User: Which surface of Sphingomonas excinuclease ABC subunit A does this 77-residue minibinder cover?

Target: MLKTILVAASLMTATAASAQMANPCPGGTQPATIRHNKIKPGQWATFAKAVAAHNAWYTSHNDPTRTTLVRVLTKGTSGPTVTDAEAVTITRYGPTKSQAARDAAYSAFTDLYRQSSDMADETRVCLPKG

Starting binder: SISRIIRIILKIQAFKEFQQARQNYRNALEFRREREEARRRGEKASYDYDGTGWVSDEAVLANLLQSLATFILALLL

Structure prediction before any mutation:
Amino acid sequence: MLKTILVAASLMTATAASAQMANPCPGGTQPATIRHNKIKPGQWATFAKAVAAHNAWYTSHNDPTRTTLVRVLTKGTSGPTVTDAEAVTITRYGPTKSQAARDAAYSAFTDLYRQSSDMADETRVCLPKG
Amino acid sequence: SISRIIRIILKIQAFKEFQQARQNYRNALEFRREREEARRRGEKASYDYDGTGWVSDEAVLANLLQSLATFILALLL
């Protein structure tokens, strides 16, 4: 009886600590990562593939986390223009505790990111649910 | 017999939690190594594509040690 209660209590504590994403954000917001990417010349299509493969990897692990590809505007002489030289990605983390092994599919999508882009910045935020 | 079923479930769950904690620890070590290699190449640090960086390395290690202890205790049920 006592040993069983002790193990059950320990599992409750370990489960909370092992949560891959405890939600630290205030109500009405969700944890997210915003990435600024410099896109290599001619590599926009490859970068878009990387984003799709990234989301496919989450899907393959039953994780509702999703990355959205966002276009970047730059100043132009006739107003703002869309550029393929940069991209923003926003990853909104789901509540699911994923056993996110860095498997072959993980390596495949990270290779596509590496082929198509260079990192500029990464920021962790609490994003309005939307 | 309900008690025996509960003990079996707890052993299985403790093992699963330990294996998840091991995977998280491996991911944290791989992430640290990737960042160090990128820095040596003069590149920005690798992005945290899987959220490994959301939890501190100290918390990951503490969880691994706790889950190991819990699993050992569960084997004694």

Reply: Its two helices lie against the target's largely nonpolar N-terminal helix, and the first also follows the target loop from S98 to R102. The binder's connecting loop reaches an aromatic patch around target H54, F109 and Y113. All structures and outcomes here are computed predictions, plausible but untested by experiment.

User: Should the mutant with S46P, Y47P and V55Y be expected to gain binding?

Reply: Yes, the predicted gain is large, and it becomes the working design. In the binder's loop, P46 makes no lasting contact, while P47 keeps target M119 but gives up the tyrosine's other contacts. Y55, unlike the valine, rests against target M21, A22 and K97 and hydrogen-bonds to N23 and nearby backbone. This mutant alone cannot apportion the credit.

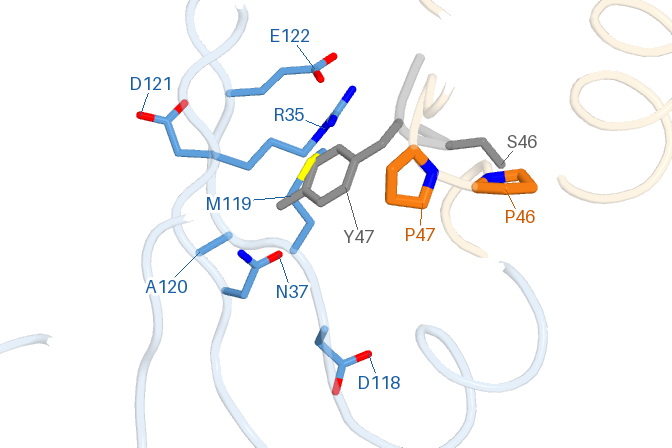
Y47P and S46P near target R35 and M119, with old side chains gray, new ones orange and target residues blue. The close-ups each come from a single predicted structure, whose polar contacts are dashed; the description keeps to bonds found in a majority of the models.

User: Is L76R a downgrade from the working design?

Reply: Yes, a predicted downgrade. The leucine ending the second helix lies against target L6, whereas arginine only grazes target K3. A positive charge probably suits neither that greasy spot nor the nearby lysine.

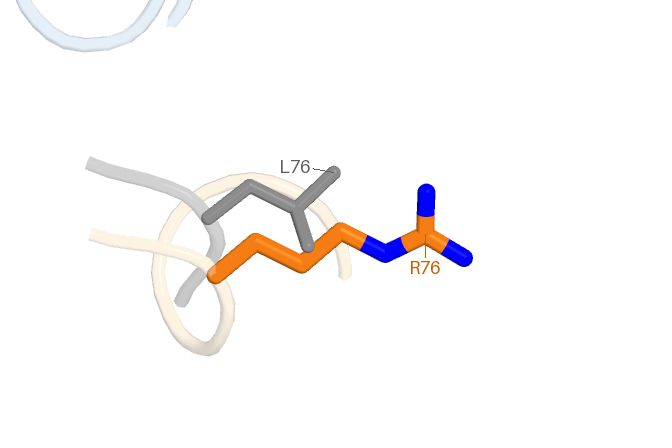
L76R, with the old binder laid onto the new pose.

User: Do Q23R, N24F and Y55V leave affinity intact?

Reply: No, predicted affinity drops sharply. In the binder's first helix, R23 loses target A101, though F24 adds contact with target K97 and Q99. Binder V55 still touches target M21 but lacks the tyrosine's hydrogen bonds, one possible cause.

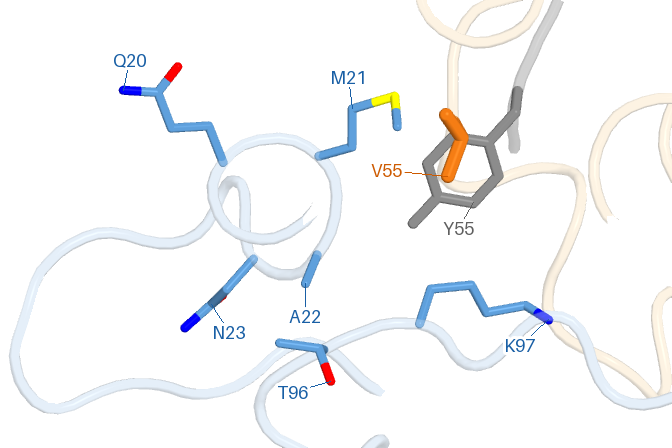
Y55V near target M21, A22, N23 and K97.

User: Does combining N24S, T52D and Y55V gain binding?

Reply: No, modelled binding is much weaker. Binder D52 forms salt bridges with target K97 and R102, but the serine loses target M21 and the valine again forfeits hydrogen bonds. The new charge pairs apparently cannot compensate.

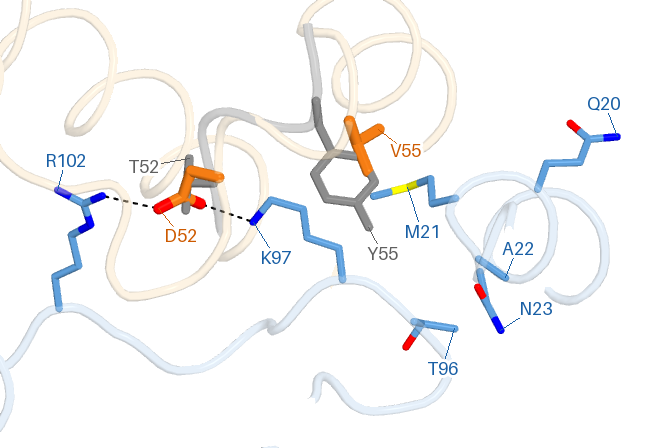
Y55V and T52D near target M21, K97 and R102.

User: Would N27W, S67I and T70F together count as a downgrade?

Reply: Yes, a large one is predicted. Binder N27 hydrogen-bonds to the target backbone at A100 and R102, and binder T70 to target T13 and A14. The aromatic replacements offer only packing, as does the isoleucine against target A17. Losing those polar links may be the cost.

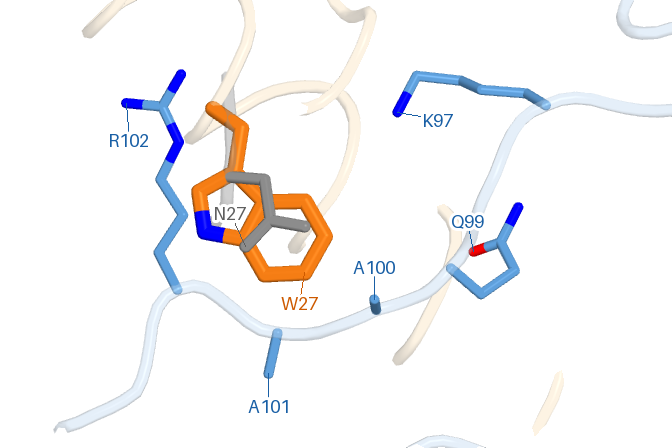
N27W near target A100, A101 and R102.

User: Does Q20N leave affinity unchanged?

Reply: No, predicted affinity actually increases, and Q20N joins the working design. This first-helix amide becomes one carbon shorter, yet both versions rest on target Q99, so the contacts do not explain the gain.

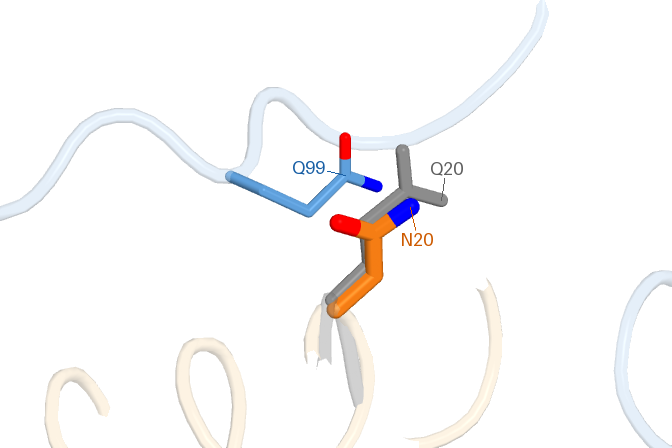
Q20N beside target Q99.

User: Is Y55V alone a gain-of-binding substitution?

Reply: No, it loses heavily in predicted binding, and the binder shifts position. Valine holds no stable contact where tyrosine spans target M21, A22 and K97 and hydrogen-bonds to A22 and N23. This isolates binder Y55 and suggests it contributes much of the first mutant's gain.

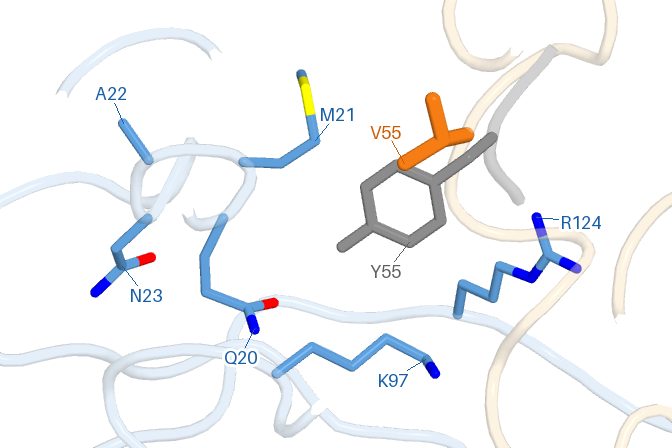
Y55V near target M21, A22, N23 and K97.

User: Should N27F be considered a step down?

Reply: Yes, it is predicted to be worse. Phenylalanine touches target Q99 and A101 but sacrifices the hydrogen bond to A100 and the contact with R102. That stretch of target backbone seems to prefer a small polar partner.

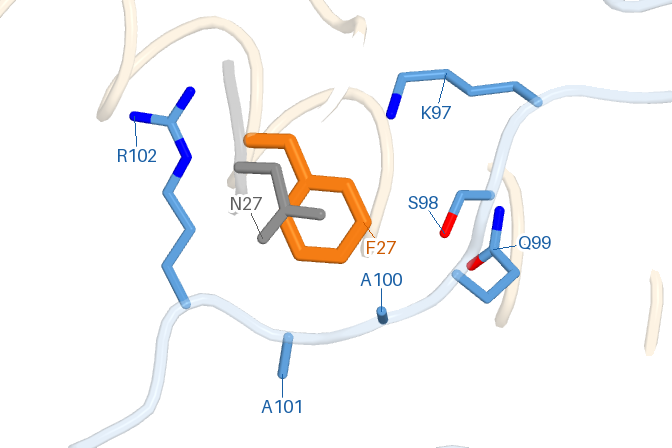
N27F beside the target loop from K97 to R102.

User: Does R7E preserve affinity?

Reply: Yes, computed affinity is about the same, so the working design keeps R7. Glutamate turns a like-charge pairing with target K3 into a salt bridge, but such a pair at the interface's edge may be worth little in water.

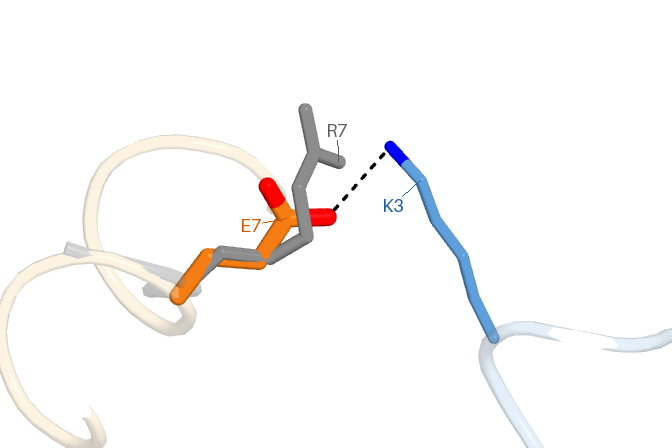
R7E beside target K3.

User: Does Y55I gain binding?

Reply: No, a large loss is predicted. Isoleucine retains only target K97, losing M21, A22 and N23. As with valine, hydrophobicity seems insufficient without tyrosine's reach and hydroxyl.

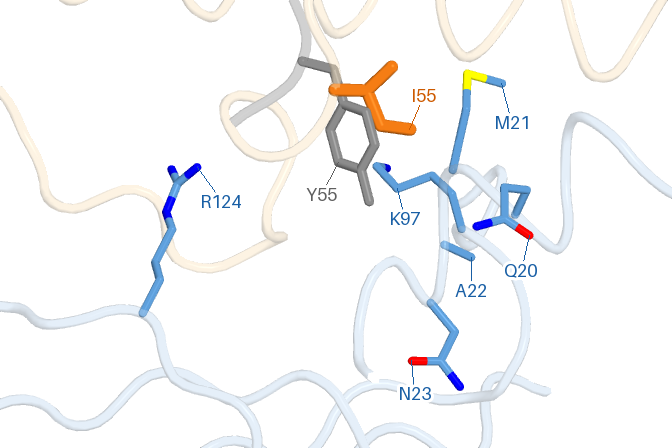
Y55I near target M21, A22, N23 and K97.

User: Is the mutant with N20D, N27R and N63Y a downgrade?

Reply: Yes, a severe one in the prediction, with an altered pose. Binder D20 keeps target Q99, and binder R27 keeps the bond to target A100. At binder position 63, tyrosine exchanges a hydrogen bond to target A17 and contact with Q20 and M21 for packing against A14 and S18. Its bulk may displace the second helix, though the three effects cannot be separated.

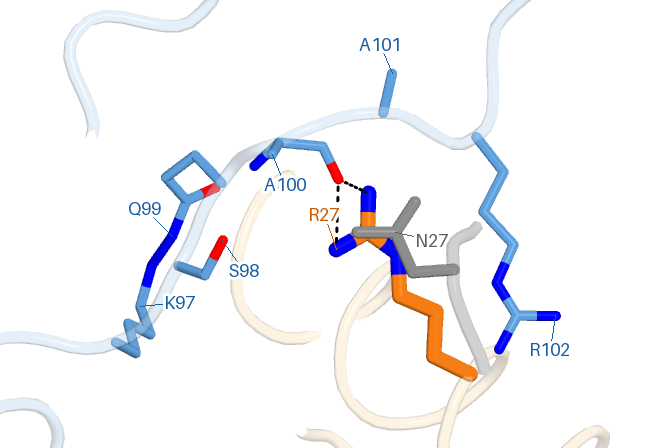
N27R near target A100 and R102.

User: Does affinity hold with N24R?

Reply: No, expected affinity drops. The asparagine sits against target M21, while the longer arginine goes instead to target K97 and Q99, hydrogen-bonding to the K97 backbone. That bond apparently does not repay the lost fit.

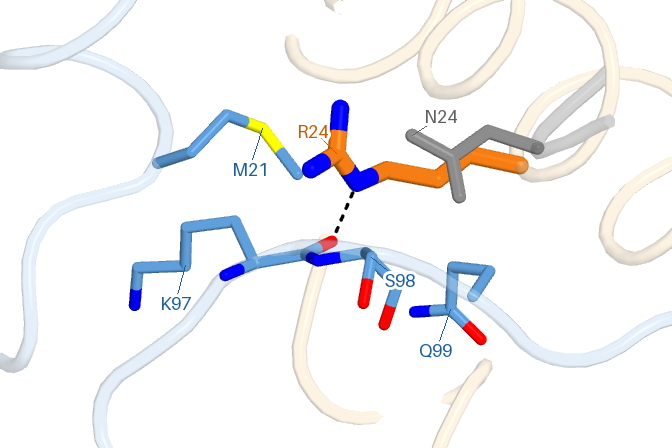
N24R near target M21, K97 and Q99.

User: Should T70F alone be considered a gain?

Reply: No, predicted binding falls steeply. Phenylalanine still touches target A14 but cannot make threonine's hydrogen bonds to target T13 and the A14 backbone. A small hydroxyl side chain probably fits better where these helices meet.

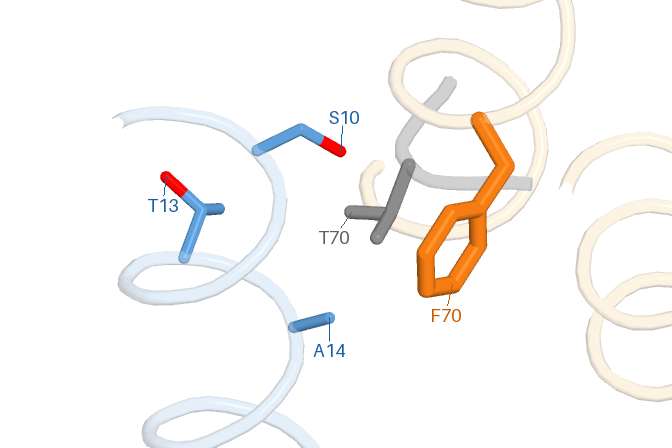
T70F near target S10, T13 and A14.

User: Is N24F by itself a downgrade?

Reply: Yes, a large predicted downgrade. The ring keeps target M21 and adds Q99, but binder Y55 loses its hydrogen bonds to target A22 and N23. Bulk here may disturb the tyrosine, which shares target M21.

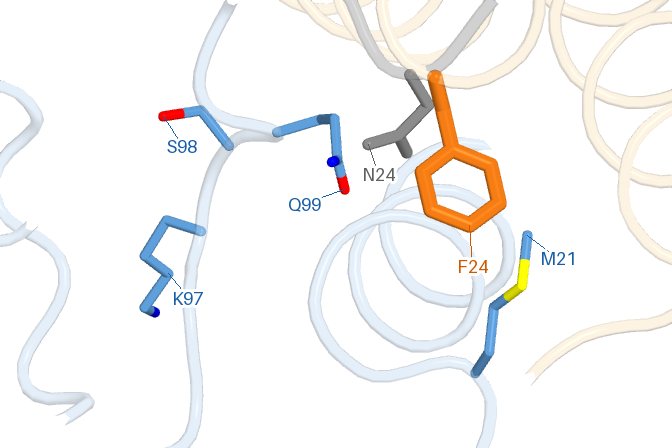
N24F near target M21 and Q99.

User: Does P47R leave affinity intact?

Reply: Yes, modelled affinity is essentially unchanged, and proline stays. Arginine trades target M119 for contact with R114 and hydrogen bonds to S117, suggesting that this loop position tolerates quite different side chains.

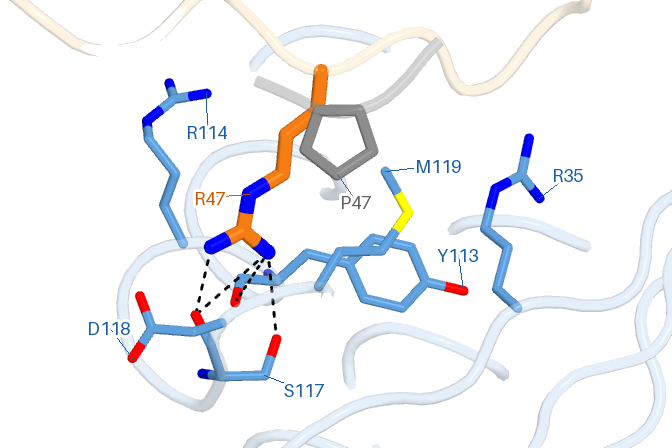
P47R near target R114, S117 and M119.

User: Does N20D alone gain binding?

Reply: No, it is predicted to lose binding. Aspartate touches target Q99 as asparagine does, while binder N24 loses target M21. Because the shapes are so similar, the added charge is a plausible cause.

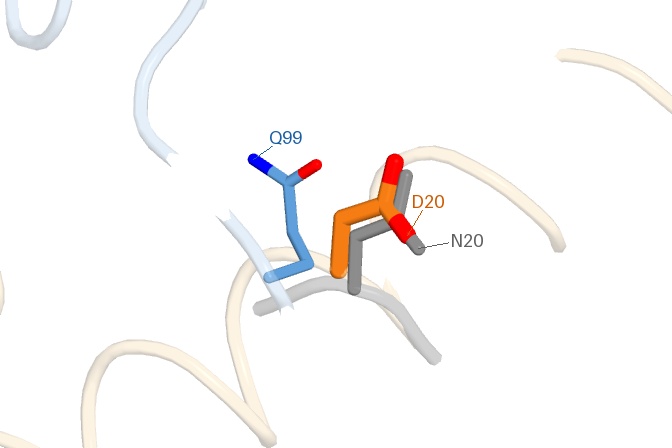
N20D beside target Q99.

User: Do T52I, Q66E and L77D amount to a downgrade?

Reply: Yes, the prediction is worse. Isoleucine loses threonine's hydrogen bond to target K97, glutamate keeps target A17 but loses A16, and the terminal aspartate merely brushes target L6 and V7, where leucine nestles. Charge likely suits this nonpolar helix poorly, though no substitution is isolated.

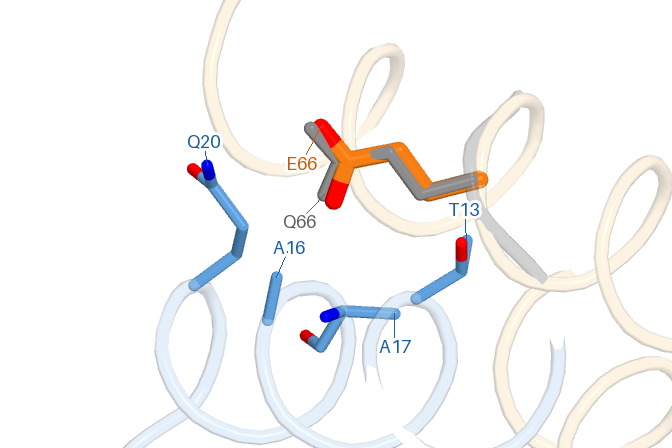
Q66E near target A16 and A17.

User: Which design is best overall, and what does this target want?

Reply: The best carries Q20N, S46P, Y47P and V55Y, and is predicted to bind far better than the start.

Final binder: SISRIIRIILKIQAFKEFQNARQNYRNALEFRREREEARRRGEKAPPDYDGTGWYSDEAVLANLLQSLATFILALLL

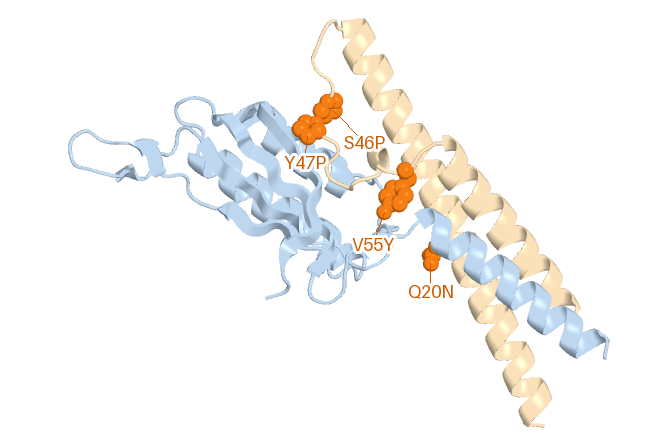
The final complex, with the target pale blue, the binder pale orange and side chains that differ from the start as orange spheres.

The predictions most strongly favor tyrosine at binder position 55, packing and hydrogen-bonding around target M21 to N23, and threonine at 70, bonding to target T13 and A14. Along the binder's first helix, they favor compact, neutral asparagines at 20, 24 and 27. At its tail, they favor leucine at 76, and perhaps 77, against the target's nonpolar helix.

Binder Y49 occupies the aromatic patch, and binder E34, D48 and D50 pair with target R102, although no mutant tests these. Binder positions 7 and 47 tolerate the alternatives tried singly.

The predictions argue against valine or isoleucine at binder position 55, bulky side chains at 24, 27 and 70, an acid at 20 and arginine at 76. A new salt bridge or extra packing does not by itself promise improvement, especially when existing hydrogen bonds are lost.